The target is an Arc-like DNA-binding domain-containing protein from Enterobacterales, a group of bacteria, and the binder is a 64-residue minibinder.

Target sequence: MSREDPQLRIRLPIELKERIEDAAKSNNRSMNAEIVKRLDTSFLSEIKDDEVISAHEAMKMAENAKEEISGIIFKRTFEEINKKARMGHKEFCIELNDLELEHLTLADFNASLEKTLTRLNELGYVVPEKSVDGGGFLVRIPDNKN
Starting binder sequence: MELNPPRPGLRLMRRVVFLGEPPPGMKRPITPELFEEIKRELHRYVDGEISDEEFDAFVERVLQ

In silico complex, binder last:
Amino acid sequence: MSREDPQLRIRLPIELKERIEDAAKSNNRSMNAEIVKRLDTSFLSEIKDDEVISAHEAMKMAENAKEEISGIIFKRTFEEINKKARMGHKEFCIELNDLELEHLTLADFNASLEKTLTRLNELGYVVPEKSVDGGGFLVRIPDNKN
Amino acid sequence: MELNPPRPGLRLMRRVVFLGEPPPGMKRPITPELFEEIKRELHRYVDGEISDEEFDAFVERVLQ
Repeated sequence: MSREDPQLRIRLPIELKERIEDAAKSNNRSMNAEIVKRLDTSFLSEIKDDEVISAHEAMKMAENAKEEISGIIFKRTFEEINKKARMGHKEFCIELNDLELEHLTLADFNASLEKTLTRLNELGYVVPEKSVDGGGFLVRIPDNKN
Repeated sequence: MELNPPRPGLRLMRRVVFLGEPPPGMKRPITPELFEEIKRELHRYVDGEISDEEFDAFVERVLQ
């Protein structure tokens, strides 16, 4: 224990004090070292309070996730297009399997894609409707000579 | 609650064409000729030129 460490004075029931004294003796260390060791050990089994959430908090997280998922799909789509167009590709596959979108309702699934599909359309891309499922979709640069 | 399940045949063929990933447990190699056939049928399907049933039958034949 460092000389810079703060000091704490506590009162112990005599039975507990004797048990700690016996343990410290058995372990060849001071009372202070024995107490510090036991307190440190007691915290090893603790879980952070912010990781133990209520159902209400989890529902709030799930409701907020819709915007986050939409943003992830949007960013990934244009990152893939930028990457592959630079390689000369004119058709792109957007992989979404890691988002596990099959566990969303159909309405929430469609909402998660709406921003991206709308923006792709505005920018002149084609997304074949039959290419779209919970695992991804295709994006094309149309072969338009007009 | 209504779920949005993936379409397994569509997913497998997209991965073959764009990622070069053969379907798990496929018994034959994907030759260049088979790859071009898969690519063609995938495009026909997503363009609406063949039905869901016709595409599913094609996928089944690929996986035999």

Every structure and every binding outcome described here comes from computer prediction; nothing was measured in a lab.

The target site mixes three kinds of surface. One is greasy, with L106, F109 and L113 on the target's helices and C93 and L138 on its strands. Another is acidic, with E91, E95 and E102. The third is a loop running from P128 to G135, which carries K130, S131 and D133. The binder meets this site with its N-terminal loop, its first helix and part of its second. In the starting model, binder R14 forms a salt bridge with target D133, binder R15 pairs with E95, and binder F18 rests on E91, C93 and L138. Each step below is compared with the parent sequence, meaning the best design so far.

Step 1 combines P6H, in the N-terminal loop, with R15N, in the first helix. Predicted binding is improved, and both mutations join the parent sequence. P6 had no lasting contact with the target, while H6 sits against E102 and its side chain hydrogen-bonds to that residue's backbone. N15 gives up the salt bridge with E95 and only grazes N97. The new polar contact at H6 may outweigh that loss, though the two mutations were never separated.

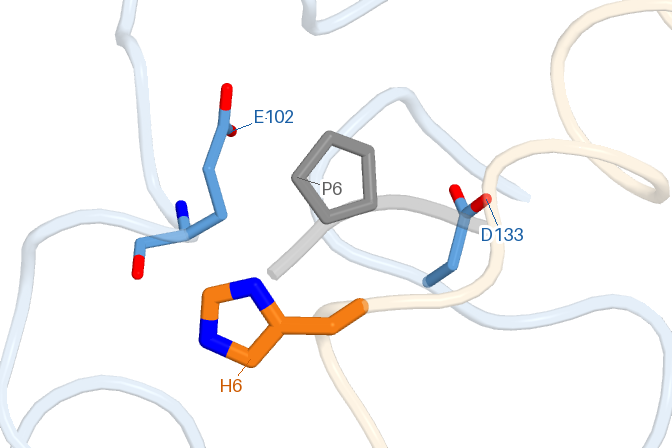
P6H, with the old side chain in gray, the new one in orange and target residues E102 and D133 in blue. Dashes in these pictures mark polar contacts in a single prediction; the text counts only contacts that most of the models share.

Step 2 pairs P5T, in the N-terminal loop, with Y45W, in the second helix. Predicted binding is sharply reduced, so the parent sequence stays. T5 keeps its backbone pairing with G134 and its contact with E102, but no longer covers F109. W45 still lies on K130, as Y45 did. A smaller, more polar side chain probably suits greasy F109 less well, but Y45W could share the blame.

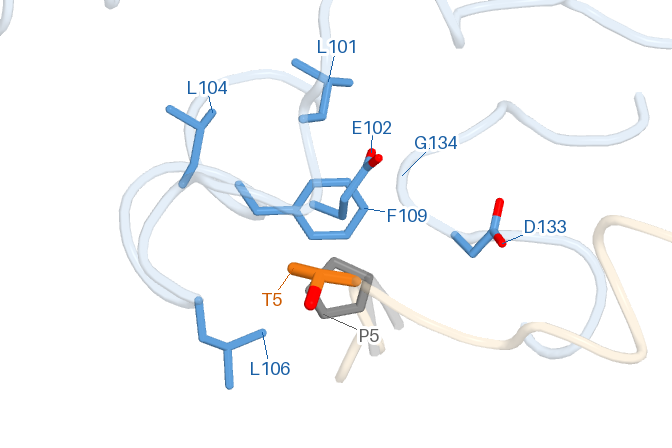
P5T, shown with target residues E102, F109 and G134.

Step 3 brings R11K and N15F, both in the first helix. Predicted binding is sharply reduced, and neither is kept. K11 holds on to R11's partners, N97 and E102, and its backbone adds a hydrogen bond to D133. F15 merely skims E95, and nearby R14 loses its hydrogen bond to the backbone of S131. A greasy ring beside a charged glutamate is a plausible cost, although the contacts don't fully account for so large a drop.

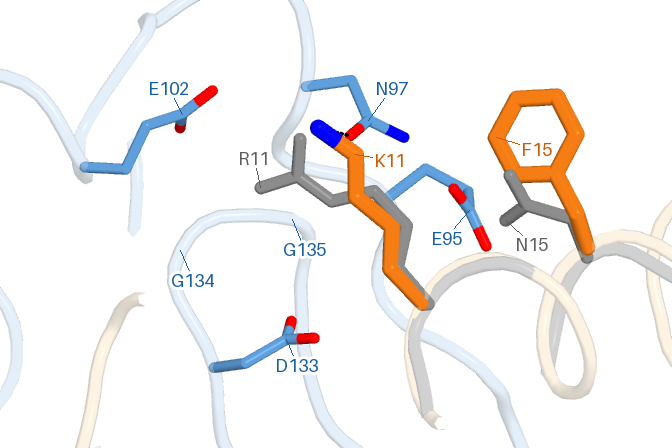
R11K and N15F, shown with target residues E95, N97, E102 and D133.

Step 4 tries R11Y and L19N, again in the first helix. Predicted binding is essentially unchanged, and the parent sequence carries on without them. Y11 gives up R11's salt bridge with E102 and lies against N97 and G135 instead. N19 replaces L19's packing on E95 with a hydrogen bond to the same residue. Old contacts seem to be traded for new ones of similar worth.

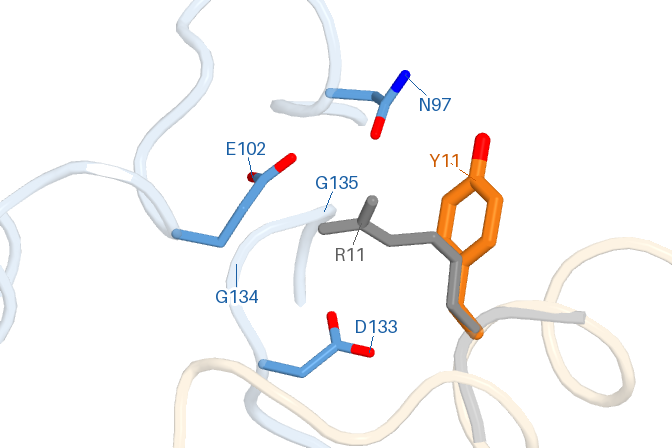
R11Y, shown with target residues N97, E102, D133 and G135.

Step 5 makes three mutations: R11V and F18L in the first helix, and D47S in the second. Predicted binding is sharply reduced, and the parent sequence stands. The model can't place this variant reliably, so there are no new contacts to read. In the parent sequence, R11 pairs with E102, F18 covers E91, F92, C93 and L138, and D47 forms a salt bridge with R140. Two of the three mutations remove a charge that had an opposite partner, which may matter, but the step can't say which change did the damage.

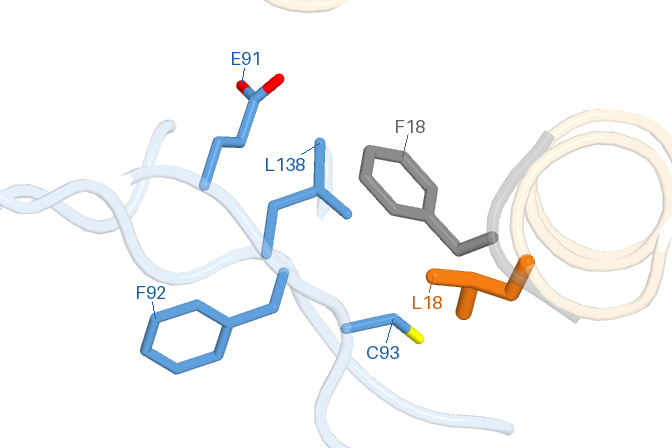
F18L, laid onto the earlier design's pose, with target residues E91, F92, C93 and L138.

Step 6 joins L3K, in the N-terminal loop, to L10Y, at the start of the first helix. Predicted binding is reduced, and the parent sequence is retained. L3 had rested on F109 and V132, whereas K3 only brushes L106. Y10 keeps L10's contacts with S131 and D133 and adds a side-chain hydrogen bond to the backbone of S131. The likelier problem is K3, since a charged side chain gains little from greasy neighbors.

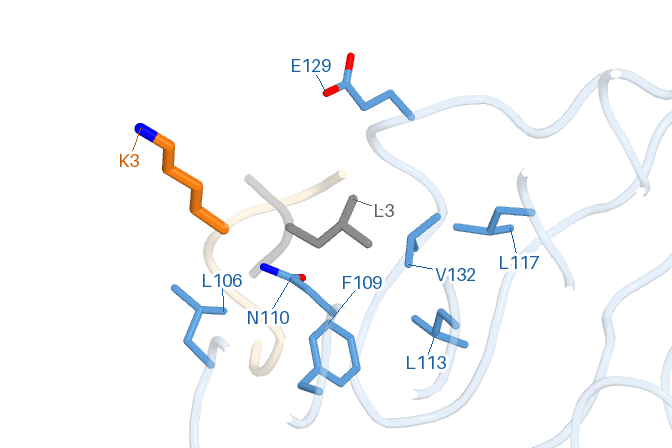
L3K, shown with target residues L106, F109, L113 and V132.

Step 7 tests F18Y, in the first helix, with V46L, in the second. Predicted binding is sharply reduced, so both are dropped. Y18 gains a hydrogen bond to E91 and keeps C93 and L138, but loses F92. L46 stays on K130 and S131 while leaving P128. These are small shifts, and they don't explain the size of the fall.

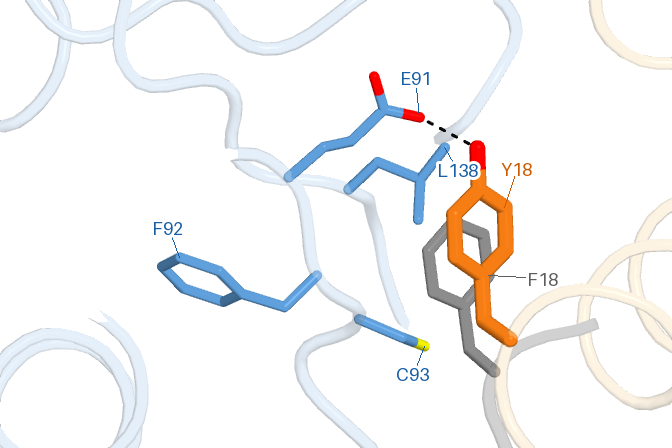
F18Y, shown with target residues E91, F92, C93 and L138.

Step 8 changes three positions: E2N and R7N in the N-terminal loop, and N15R in the first helix. Predicted binding is improved, and all three enter the parent sequence. R15 regains the salt bridge with E95 that the starting design had, a natural match of opposite charges. N7 gives up R7's contacts with K130 and lies only lightly against D133, while N2 stays at the edge of the site. Nearby L3 now also reaches N110, L113 and E129. The three mutations share the credit.

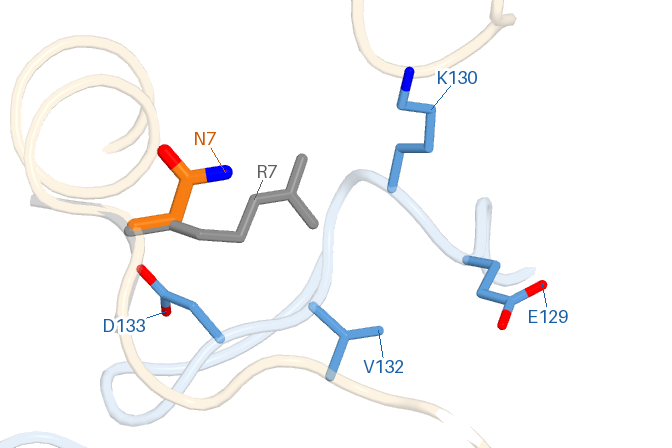
R7N, shown with target residues K130, V132 and D133.

Step 9 applies H6W, in the N-terminal loop, and R14G, in the first helix. Predicted binding is sharply reduced, and the parent sequence holds. W6 leaves E102 for G134. G14 has no side chain, so it loses R14's salt bridge with D133, its hydrogen bonds to the backbone of S131, G135 and G136, and its packing on C93 and L138. That is a lot to lose at one position and probably weighs heavily, though H6W may contribute.

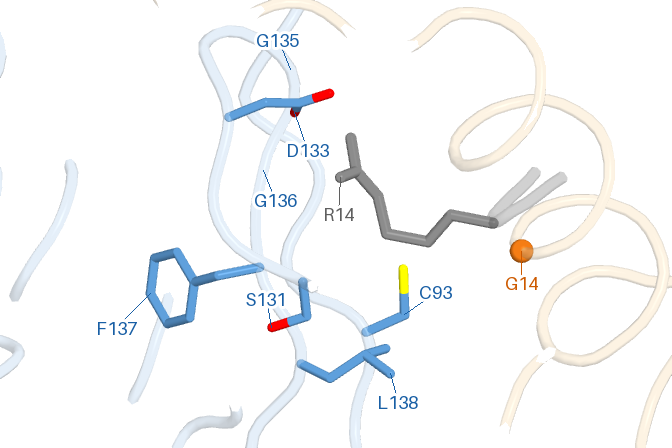
R14G, shown with target residues C93, S131, D133, G136 and L138.

Step 10 couples F18L, in the first helix, with V46F, in the second. Predicted binding is sharply reduced, and neither mutation is adopted. L18 touches E95 instead of E91, F92, C93 and L138. F46 keeps all of V46's contacts and adds L138. Since position 46 gains contact, losing the aromatic ring at 18 is the more likely cause, but this remains an inference.

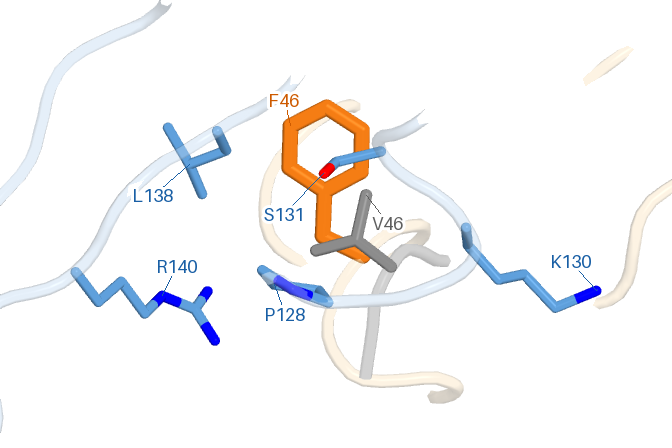
V46F, shown with target residues P128, K130, S131 and L138.

Step 11 swaps in L3Y, in the N-terminal loop, and R14L, in the first helix. Predicted binding is reduced, and the parent sequence remains. Y3 keeps most of L3's neighbors, exchanging L113 for L117. L14 retains only the contact with L138. R11 turns from N97 and E102 toward D133, making a salt bridge there. An uncharged side chain at 14 can't replace the arginine's pairing with D133, which may be the main cost.

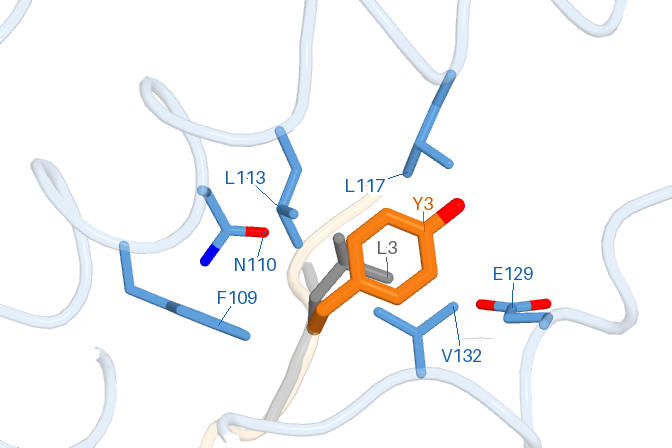
L3Y, shown with target residues F109, L113, L117 and V132.

Step 12 makes three mutations: P5W in the N-terminal loop, R14M in the first helix and V46N in the second. Predicted binding is sharply reduced, and none is kept. W5 still covers E102 and F109 and adds L101. M14 stays on C93 and L138 but loses the salt bridge and every backbone hydrogen bond R14 made. N46 swaps contact with K130 for a hydrogen bond to the backbone of S131. The missing charge at 14 is again a reasonable suspect, not a proven one.

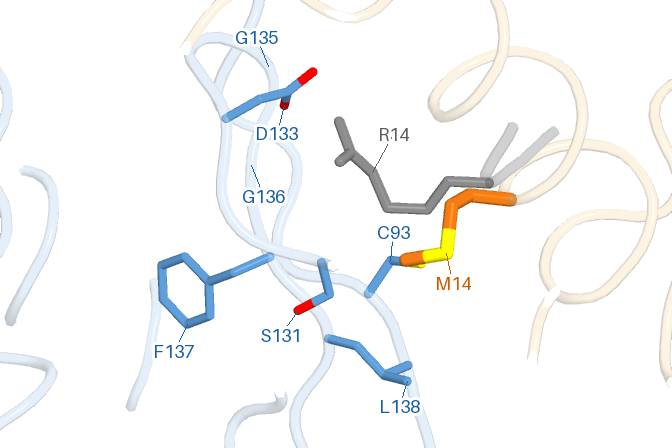
R14M, shown with target residues C93, S131, D133, G136 and L138.

Step 13 introduces N4Y, in the N-terminal loop, and E21V, in the loop after the first helix. Predicted binding is improved, and both mutations pass into the parent sequence. Y4 touches L106, F109, V132 and D133 only lightly, much as N4 lay loosely near its neighbors, and position 21 has no lasting target contact before or after. R11 gains a salt bridge with D133, while P5 leaves L106 and L10 leaves D133. The contacts don't clearly explain the gain.

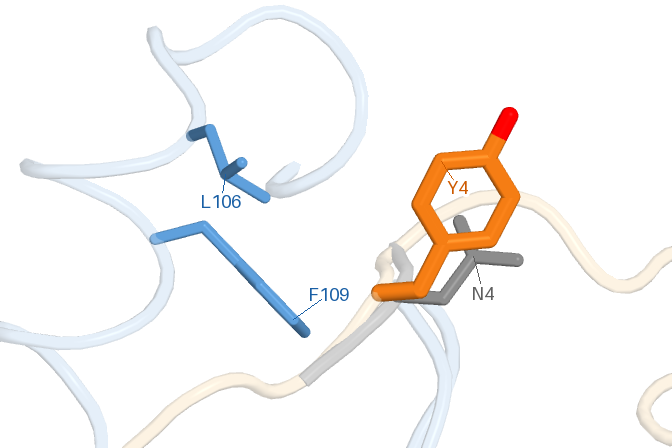
N4Y, shown with target residues L106 and F109.

Step 14 sets L10H, in the first helix, beside I50A, in the loop before the third. Predicted binding is sharply reduced, and the parent sequence is unchanged. H10 still sits on S131, and A50, like I50, hardly meets K130. The visible losses lie elsewhere: M1 leaves E114, and the backbones of N2 and L3 lose their hydrogen bonds to N110. Why these mutations would disturb that end of the binder is unclear.

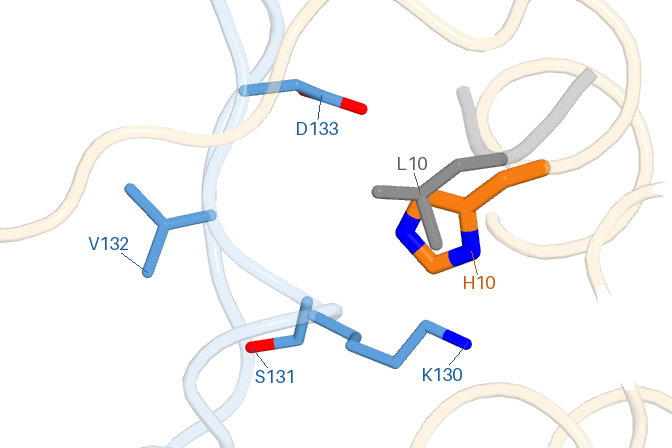
L10H, shown with target residues K130, S131 and D133.

Step 15 alters two neighbors in contact with the target's acidic patch, R11K and R15E. Predicted binding is reduced, and the parent sequence is kept. K11 hydrogen-bonds to N97 but loses the salt bridges R11 made with E102 and D133. E15 also bonds to N97, yet now faces E95 with the same negative charge. That repulsion is a likely cost, alongside the weaker role of K11.

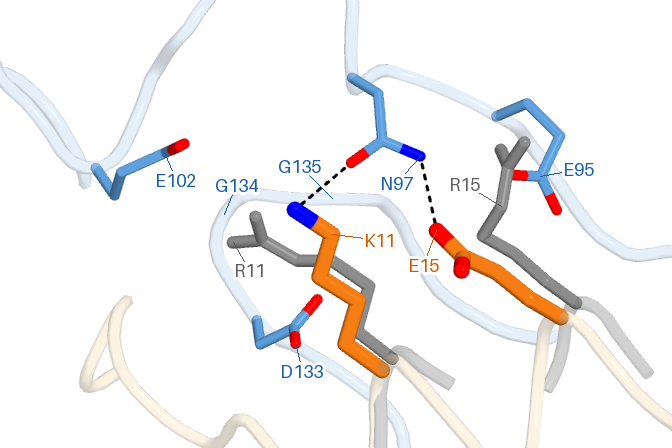
R11K and R15E, shown with target residues E95, N97, E102 and D133.

Step 16 changes adjacent residues of the N-terminal loop, Y4F and P5G. Predicted binding is sharply reduced, so neither is taken up. F4 rests more firmly on L106. G5 keeps the backbone pairing with G134 but, with no side chain, loses its cover over E102 and F109. M1 and N2 also lose contacts nearby. The bare glycine is the more probable weakness, though Y4F isn't cleared.

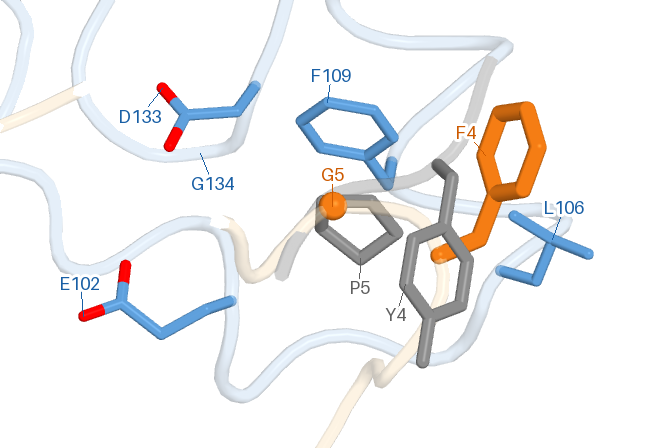
Y4F and P5G, shown with target residues E102, L106, F109 and G134.

Step 17 combines Y4R in the N-terminal loop, F18N in the first helix and Y45L in the second. Predicted binding is sharply reduced, and the parent sequence stays in place. N18 holds C93 and hydrogen-bonds to E95, but leaves E91 and L138. R4 loses touch with L106 and F109, and L45 has a weaker hold on K130 than Y45. A small polar side chain at 18 probably covers the greasy surface poorly, but three changes came at once.

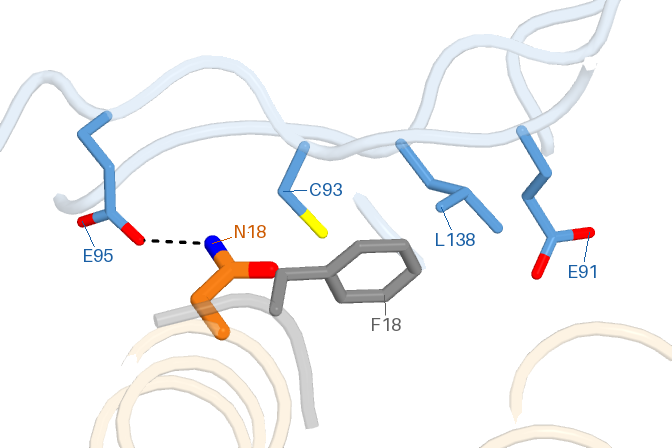
F18N, shown with target residues E91, C93, E95 and L138.

Step 18 places glutamine at three positions: N2Q and P5Q in the N-terminal loop, and V46Q in the second helix. Predicted binding is sharply reduced, and the parent sequence survives. The variant has no dependable modelled pose, so its contacts can't be compared. Before the change, N2's backbone bonded to N110, P5 covered E102 and F109, and V46 lay on K130 and S131. Polar glutamine may suit the packing roles of P5 and V46 poorly, but the mutations can't be told apart.

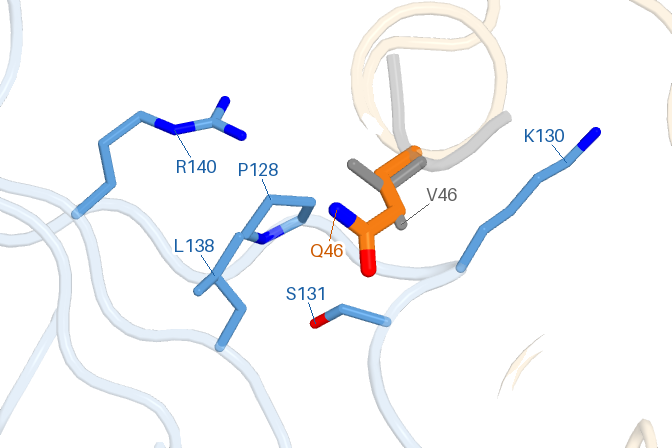
V46Q, shown with target residues P128, K130, S131 and L138.

The best design overall is the parent sequence set in step 13. It differs from the start by E2N, N4Y, P6H, R7N and E21V, and its predicted binding is far better than the starting design's.

Final binder sequence: MNLYPHNPGLRLMRRVVFLGVPPPGMKRPITPELFEEIKRELHRYVDGEISDEEFDAFVERVLQ

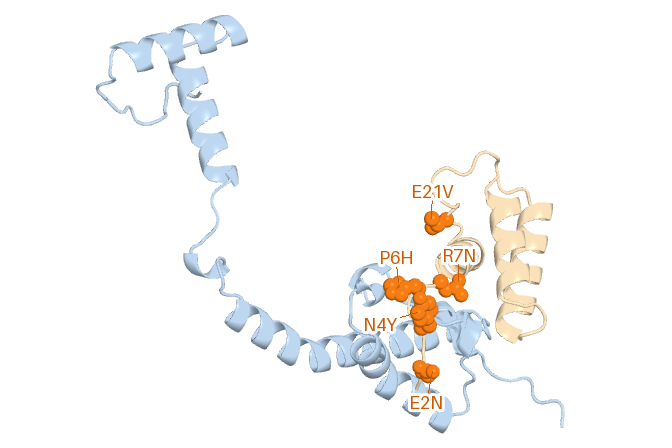
The whole final complex, with the target in pale blue, the binder in pale orange and the side chains that differ from the start as orange spheres.

What does this target want from a binder? The predictions favor arginine at position 14, where one side chain pairs with D133, bonds to the backbone of the nearby loop and strand, and packs on C93 and L138. Glycine, leucine and methionine there all came with reduced predicted binding, though always beside other mutations. They also favor phenylalanine at 18, over E91, C93 and L138: tyrosine, leucine and asparagine each appeared in sharply reduced combinations.

Facing E95, position 15 is best served by a positive charge. Asparagine was tolerated in an improved pair, while phenylalanine and glutamate came with losses. Position 11 looks more flexible, since tyrosine appeared in a pair that left predicted binding unchanged, but arginine can reach both E102 and D133.

In the N-terminal loop, the predictions favor proline at 5, leucine at 3 against F109 and its neighbors, and histidine at 6 beside E102. In the second helix, they favor valine at 46 and tyrosine at 45 near K130. Every substitute tried at 5, 45 and 46 came with a sharp reduction, but never alone, so these are preferences and not proven rules.

The things to avoid follow from the same chemistry: negative charge facing E95, lysine among the greasy residues around F109, and the loss of charge at 14 or of the aromatic ring at 18. More contact isn't a guarantee either, since some variants gained contacts and still fared worse in prediction.